# Nanobody variants against Glycoside protein

Target, Glycoside protein: MRFPQSVPAWEALLLAAGVRASTAALWAPIFFTTILATSFSKGPGELPDFLSTTLHECGKLERLKESGMYSAARIREIGNSQPVGSRWRSLVPRADALAYNEGAFFEAVYGGRLGNDQPGDGALYPGRGLIMLTGKANYRWQGDRSGQDLVGIPDLAAQPHFALEFALDYWEGRVPDAIIGDAKAIRKIINGGTIGLEDVVSIKAKITRALA

Starting nanobody binder, numbered sequentially along its chain: DVQLVESGGGLVQPGGSLRLSCAASGFIFSLYIMGWFRQAPGKEREFIGAIFVLTGFTYYAISERGRFTISRDNSKNTLYLQMNSLRPEDTAVYYCAAIERRYRNRNRGKYYDYWGQGTLVTVSS

Backbone model:
Amino acid sequence: MRFPQSVPAWEALLLAAGVRASTAALWAPIFFTTILATSFSKGPGELPDFLSTTLHECGKLERLKESGMYSAARIREIGNSQPVGSRWRSLVPRADALAYNEGAFFEAVYGGRLGNDQPGDGALYPGRGLIMLTGKANYRWQGDRSGQDLVGIPDLAAQPHFALEFALDYWEGRVPDAIIGDAKAIRKIINGGTIGLEDVVSIKAKITRALA
Amino acid sequence: DVQLVESGGGLVQPGGSLRLSCAASGFIFSLYIMGWFRQAPGKEREFIGAIFVLTGFTYYAISERGRFTISRDNSKNTLYLQMNSLRPEDTAVYYCAAIERRYRNRNRGKYYDYWGQGTLVTVSS
């Protein structure tokens, strides 16, 4: 396969994968400066699986931050569809106070969890990046690995250069080399099931054709 | 034979401004992150900020927000640090540094690989 080795080659690949033109132009230099053929432990043949999975998870690079802007009706709808004792269900009594109040919503969802041990931490460390890095403990862990102060500057986790680096780190740490090429096995590792498999397979086919 | 050469240091009065330069050679400039660091007498070296050379994205240590600006000129392979509203506590040797941040499974660059020799900035009334 032809691994992309220039900004124009990355832009063409992103376009082929269904990324919007303006988004592909913005991200192409970021991919070029972040990913080499040697970035993958099994080699460049991992790229179709990595990219199709990542593009699916982030809405083809359109989602870099989790939204906490929910209506009260939507909070009740989602919460009431969940088992008693679940996190979303626990929000229902406070739906009116949390509606369109993103800081309060994130504090209610994430406060006291994932290492968010100080008041306000839930609001500071919601999901960011291509893999939705969430929680103070995870921000600290990733920051220590990458040499970045993510706890002190959490918005860096949503910055495209770091978001892509962290997605690669997640991929290389979580996806066994033995299952590369098996989109269904990869989906099961990423989300515990097969939700989104059709979209991933569709994107992967476009990427594979563009790299041929 | 990577070389990073800082210049532009000197004596400046409190409240003044100074622009430091770092001329880079021996590597493909656009593939690197370039950073500025400083070390005051008797203190640990501290990070000021960095720039992704190809894209121009910059980020700064929290303590330096608002007074310092990093830029570059790709045609000259040169990194800049614009320092405004200087204070006596900004007195330090200023270093530029470079690291390739392309992801490598085994090499997770937590520190910069190449360093200049530094340029002294003295802020004194």

All structures and binding outcomes described here were computed, not measured.

## CDR3 and the tip of CDR2

The first design combined Y103H and K110G. Binder Y103 had hydrogen-bonded to target T34, S39 and D169 and rested against L168, while binder K110 had bonded to the backbone of target D144. Set against the starting design, the variant was predicted to be a roughly equivalent binder, and it was not kept. H103 made no lasting contact, and G110 only grazed target S146. The contacts did not explain why these losses cost so little.

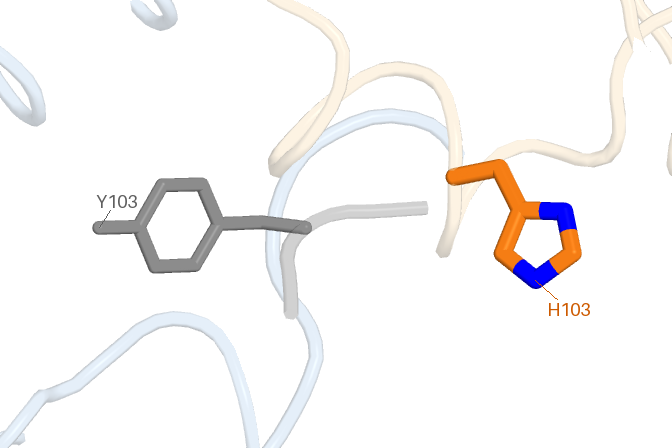
Y103H, with the old binder laid onto the new pose, the old side chain gray and the new one orange; target residues, blue in other close-ups, are too distant to be drawn. Each close-up shows one of several predicted models, with close polar atoms joined by dashes; some don't hold up in repeat predictions, and the text doesn't count them.

R102Q was paired with R108L. Binder R102 had lain against target T33, T34 and L36, and binder R108 had brushed target R145 and S146. With the starting design as the baseline, the pair sharply lowered predicted affinity. The variant could not be placed reliably on the target, so the cause remained unclear.

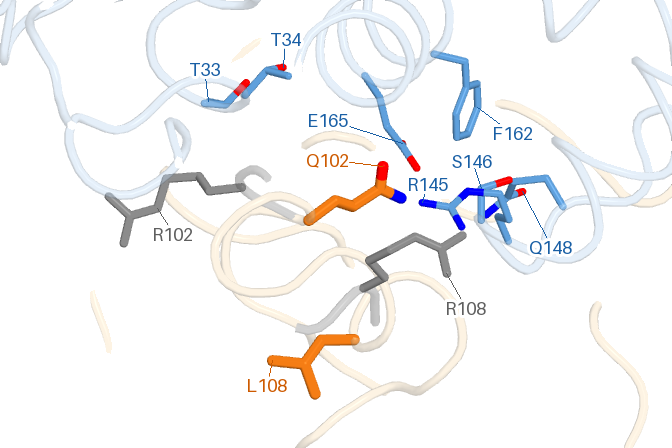
R102Q and R108L, with target residues including T33, T34, R145 and S146.

L54R replaced a CDR2 leucine that had contacted target P29, F32 and T33. Predicted affinity fell steeply relative to the starting design. No dependable pose emerged, but a long, charged side chain would plausibly suit this largely nonpolar patch poorly.

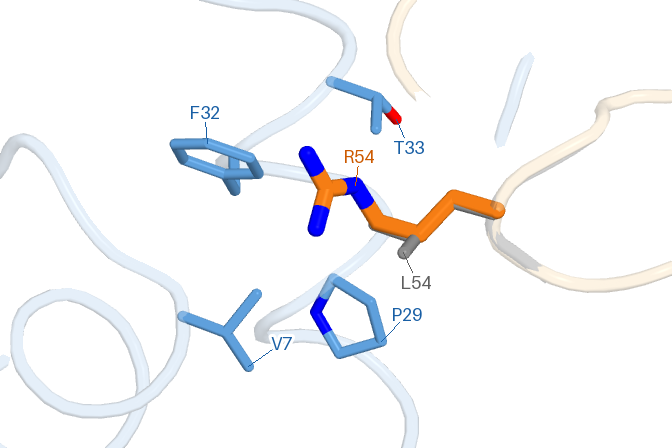
L54R laid onto the earlier design's pose, with target V7, P29, F32 and T33.

R102G removed the side chain that had met target T33, T34 and L36. The variant's modelled grip was far tighter than before, and it became the best design so far. G102 formed a backbone-to-backbone hydrogen bond with target T33, and the binder shifted, bringing its F52 against target T33 and its F57 against target F162. Glycine's small size and flexibility probably let the loop's main chain fit against the target helix.

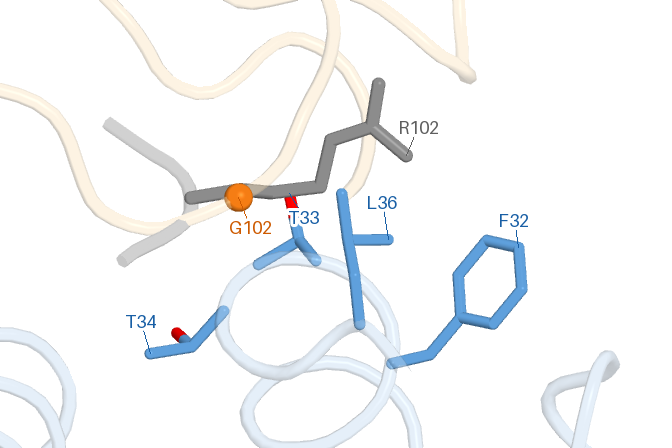
R102G, with target F32, T33, T34 and L36.

In the R102G background, Y103L replaced a tyrosine that had touched target E165 and D169 and shared a backbone hydrogen bond with T34. The mutation was expected to weaken the complex greatly. The pose moved, and L103 retained only target E165. Branched leucine may have supported the loop less well than a flat ring, which would fit the earlier tolerance of histidine, although that came in a different background.

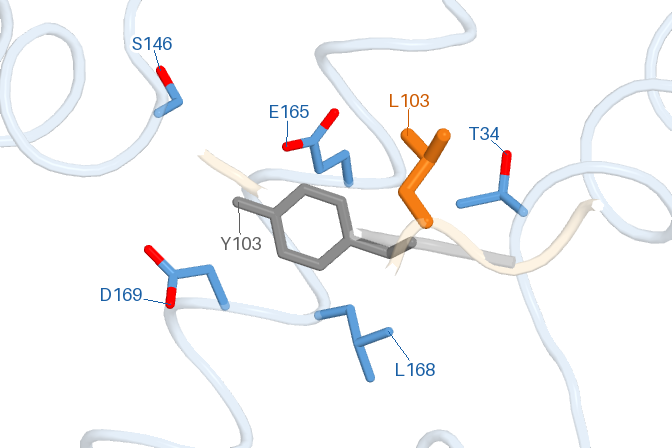
Y103L, with target T34, S146, E165, L168 and D169.

R101G removed an arginine that had lain along target F32, T33 and L36 and hydrogen-bonded to the F32 backbone. Set against the best design so far, the variant was predicted to be a much weaker binder. G101 scarcely reached target T33 and L36, and the binder settled differently. Arginine probably supplied both a long packing surface and a hydrogen-bond donor, neither of which glycine could replace.

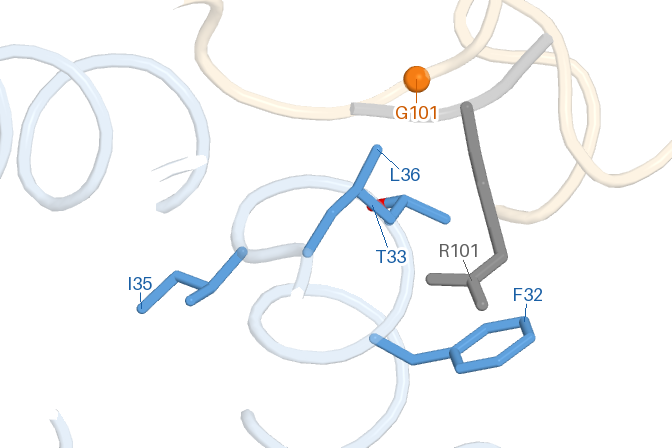
R101G, with target F32, T33, I35 and L36.

L54F and R106S were introduced together. Binder L54 had contacted target P29 and F32, and binder R106 had formed a salt bridge with target E165. With the best design so far as the baseline, the pair greatly lowered predicted affinity. F54 kept the leucine's partners and also reached target V7, whereas S106 had no stable contact. The lost charge pair, the bulkier ring or both could have been responsible.

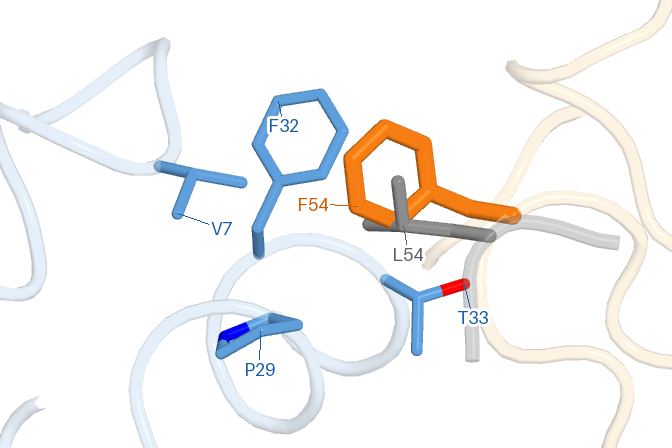
L54F, with target V7, P29, F32 and T33.

The next design carried R101P and N107S. Binder R101 had engaged target F32, T33 and L36, while binder N107 had hydrogen-bonded to the backbone of target G147. Computed affinity fell far below that of the best design so far. In an altered pose, P101 only skimmed target T33 and L36, and S107 held no steady contact. Losing the bonds to the target backbone probably mattered, and proline may also have constrained the loop, but the effects were not separated.

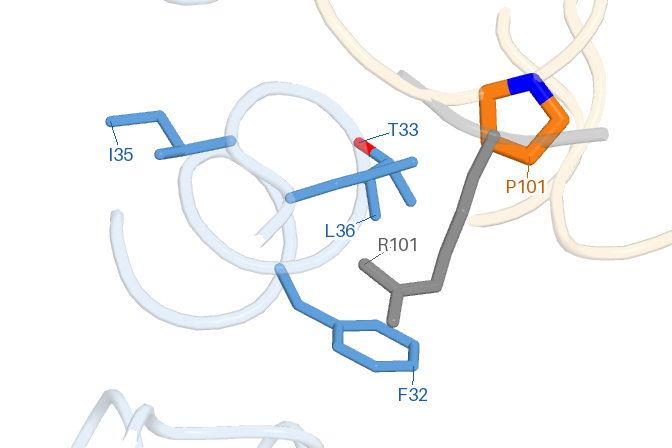
R101P, with target F32, T33, I35 and L36.

L54V was combined with N107R, changing the leucine beside target P29 and F32 and the asparagine bonded to target G147. The predicted grip was tighter than before, and both mutations joined R102G in the best design so far. V54 kept the same partners, while R107 hydrogen-bonded to the backbone of target R145 and rested on G147. Binder R104 also gained a bond to the backbone of target E165, although binder L31 slipped from target F32. Better anchoring of CDR3 was a plausible explanation, but neither mutation was tested alone.

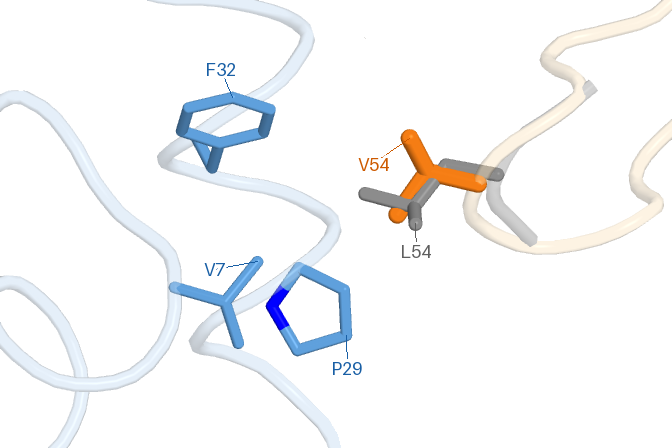
L54V, with target V7, P29 and F32.

## The CDR2 face and neighbouring loops

L31V, in CDR1, accompanied R101N. Binder L31 had only grazed target F32, whereas binder R101 had bonded to that residue's backbone and lain against F32, T33 and L36. The pair was expected to weaken the complex substantially. V31 made no persistent contact, N101 kept only target L36, and the pose changed so that binder Y32 met target T33 and T34. Asparagine was probably too short to stand in for arginine, though L31V may have contributed.

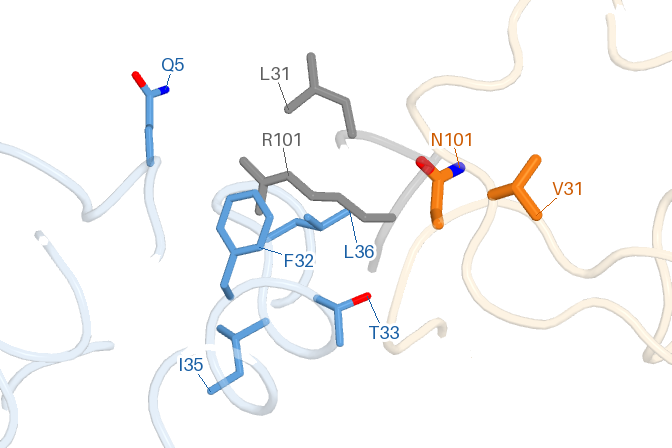
R101N and L31V, with target Q5, F32, T33, I35 and L36.

F57D replaced a CDR2 ring that had covered target Q159, H161 and F162. Set against the best design so far, the variant was a far weaker binder in the prediction. D57 hydrogen-bonded to target H161 but lost the other partners, and the binder moved. A new polar bond apparently could not make up for a broad aromatic surface.

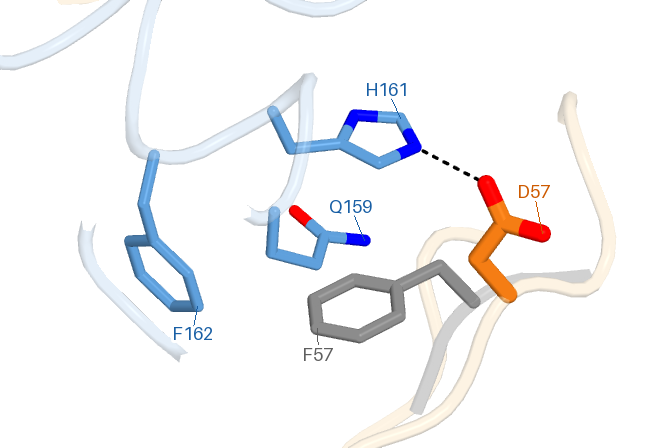
F57D, with target Q159, H161 and F162.

G102Y and R107S were made together in CDR3. Binder G102 had bonded to the backbone of target T33, and binder R107 to that of target R145. With the best design so far as the baseline, they lowered predicted affinity severely. No trustworthy pose was obtained. Tyrosine may have crowded the site that glycine fitted, and serine lacks arginine's reach, but both explanations remained conjecture.

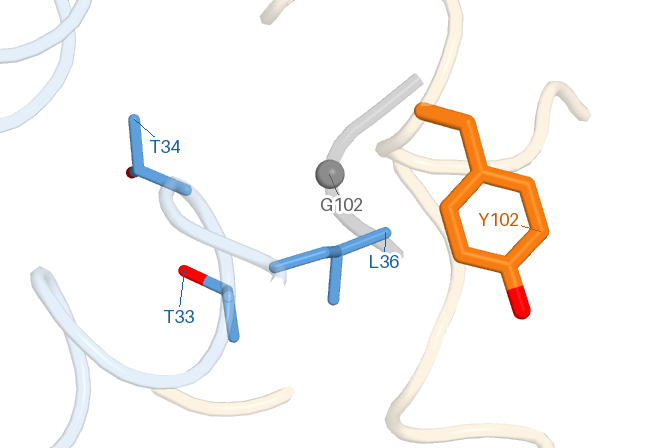
G102Y, with target T33, T34 and L36.

F57S put a small polar residue in place of the ring against target Q159, H161 and F162. Predicted affinity dropped sharply relative to the best design so far. S57 made only glancing contact with target Q159 and H161, and in the shifted pose binder R104 lost its bond to target E165. As with aspartate, removing the ring seemed to unsettle the interface beyond CDR2.

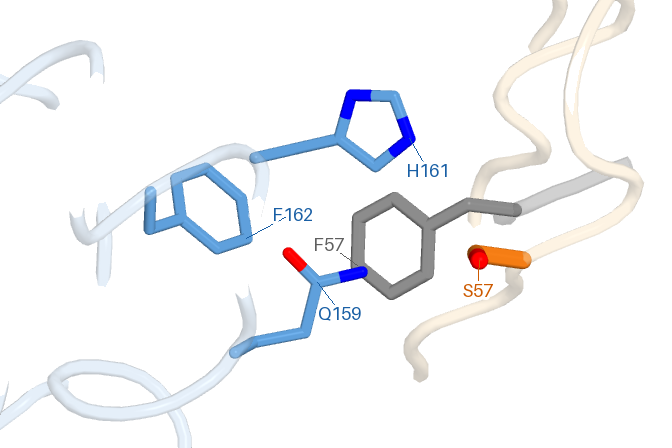
F57S, with target Q159, H161 and F162.

T55D altered a threonine that had nestled against target P29, I30 and H161 and hydrogen-bonded to the histidine. The modelled grip was much looser than before. D55 still bonded to target H161 but no longer met P29 or I30, and the pose shifted. Threonine probably suited this mixed site because it offers a methyl group beside its hydroxyl, whereas aspartate brings a charge that is costly to bury.

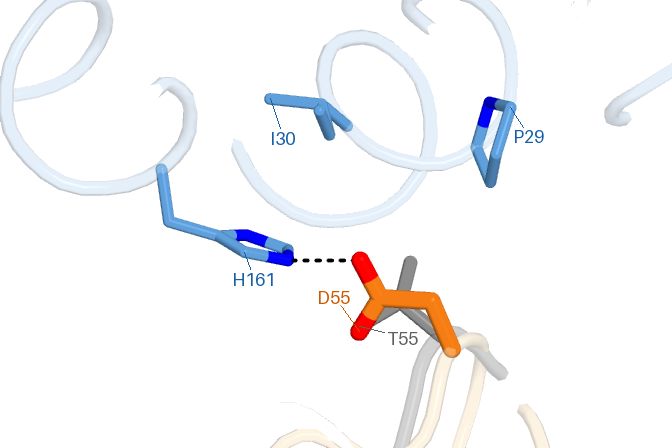
T55D, with target P29, I30 and H161.

F57L exchanged the ring contacting target Q159, H161 and F162 for an aliphatic side chain. The mutation was expected to leave the complex far weaker. L57 retained only target H161, and the binder again moved. Taken with the aspartate and serine variants, this suggested that the site required the size and flat shape of the ring as well as its nonpolar character.

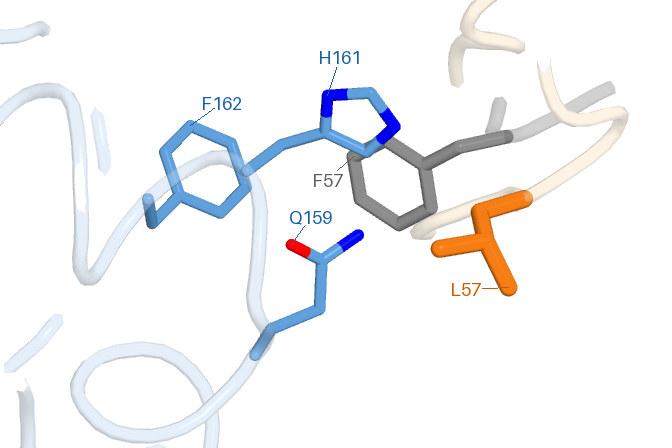
F57L, with target Q159, H161 and F162.

F52N was paired with R101N. Binder F52 had spanned target T33 and H161, and binder R101 had held target F32, T33 and L36. Against the best design so far, the variant was predicted to bind much more weakly. Its position on the target was uncertain. Shortening both side chains near target T33 may have removed important packing, but R101N had already appeared in a much poorer design, so the role of F52N was unresolved.

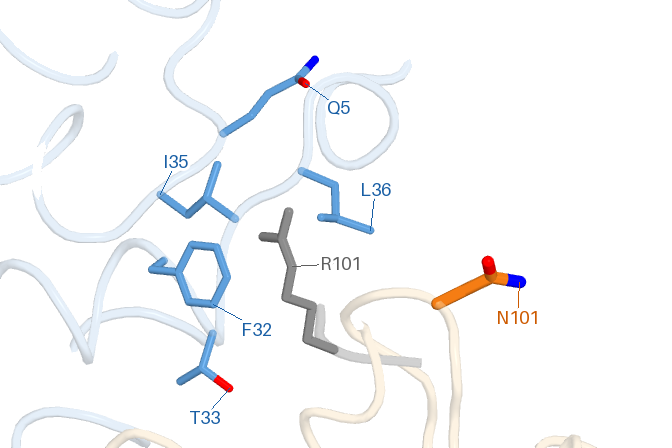
R101N laid onto the earlier design's pose, with target Q5, F32, T33, I35 and L36.

V54L restored the starting leucine and was combined with E100F. Binder V54 had contacted target P29 and F32, and binder E100 had touched target L36. With the best design so far as the baseline, the pair raised predicted affinity, and both mutations were kept. Each position retained its partners, while binder L31 regained target F32 and binder R101 added a hydrogen bond to the backbone of target I35. Phenylalanine is a more natural neighbour for target L36 than charged glutamate, and leucine may have filled its site better than valine, but the gain could not be assigned to either.

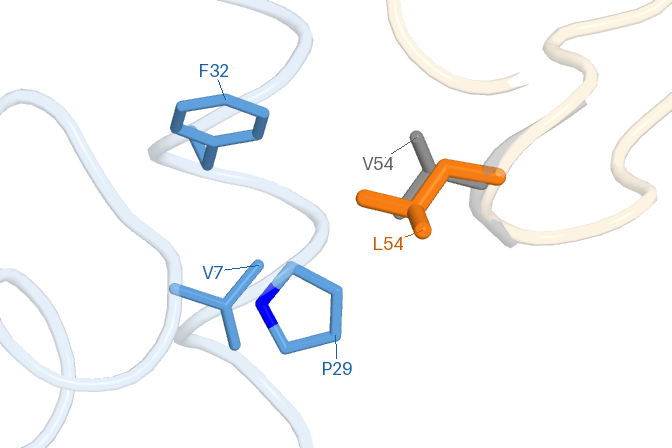
V54L, with target V7, P29 and F32.

F57G and Y59N changed neighbouring aromatic residues of CDR2. Binder F57 had covered target Q159, H161 and F162, and binder Y59 had also leaned on target F162. Predicted affinity fell steeply relative to the best design so far. No reliable pose was found. Loss of aromatic packing was a likely cause, consistent with the other F57 variants, although the contribution of Y59N was unknown.

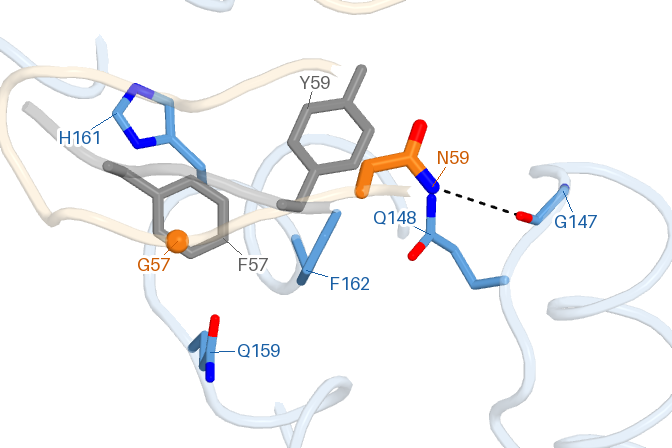
Y59N and F57G, with target G147, Q148, Q159, H161 and F162.

## The interface as a whole

The best design overall differed from the start by E100F, R102G and N107R. It was predicted to bind far better than the starting design, and its interface was modelled with confidence.

Final design: DVQLVESGGGLVQPGGSLRLSCAASGFIFSLYIMGWFRQAPGKEREFIGAIFVLTGFTYYAISERGRFTISRDNSKNTLYLQMNSLRPEDTAVYYCAAIFRGYRNRRRGKYYDYWGQGTLVTVSS

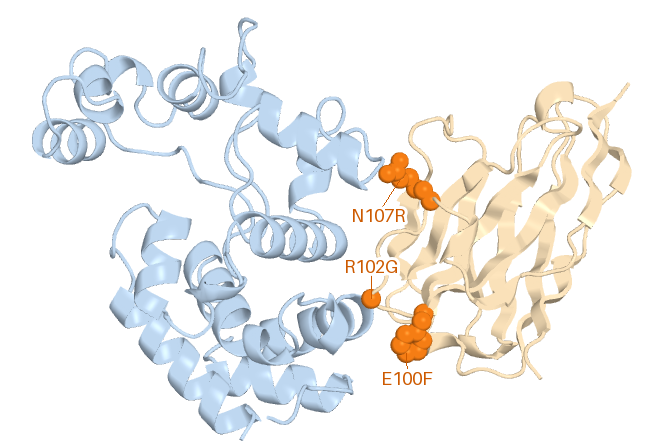
The whole final complex, with the target pale blue, the binder pale orange and the side chains that differ from the start shown as orange spheres.

Along target F32 to L36, the predictions favored a close-fitting CDR3, with arginine at binder position 101 to pack and bond to the target backbone, and glycine at 102 to allow a main-chain hydrogen bond. Single mutations supported both choices. Binder F100 beside target L36 and binder R107 reaching target R145 were favored only as parts of paired changes. Binder R104 and R106 supplied positive charges for target D169 and E165, respectively.

In CDR2, the predictions favored phenylalanine at binder position 57 over target Q159, H161 and F162, threonine at 55 between target P29, I30 and H161, and a medium-sized aliphatic residue, leucine or valine, at 54 against target P29 and F32. Binder F52 and Y59 added aromatic packing, though neither was tested alone.

The predictions disfavored arginine at binder position 54, aspartate at 55, loss of the ring at 57, short side chains at 101, bulky ones at 102 and, in the background tested, leucine at 103. At positions 55 and 57, a hydrogen bond to target H161 did not appear to compensate for lost nonpolar packing.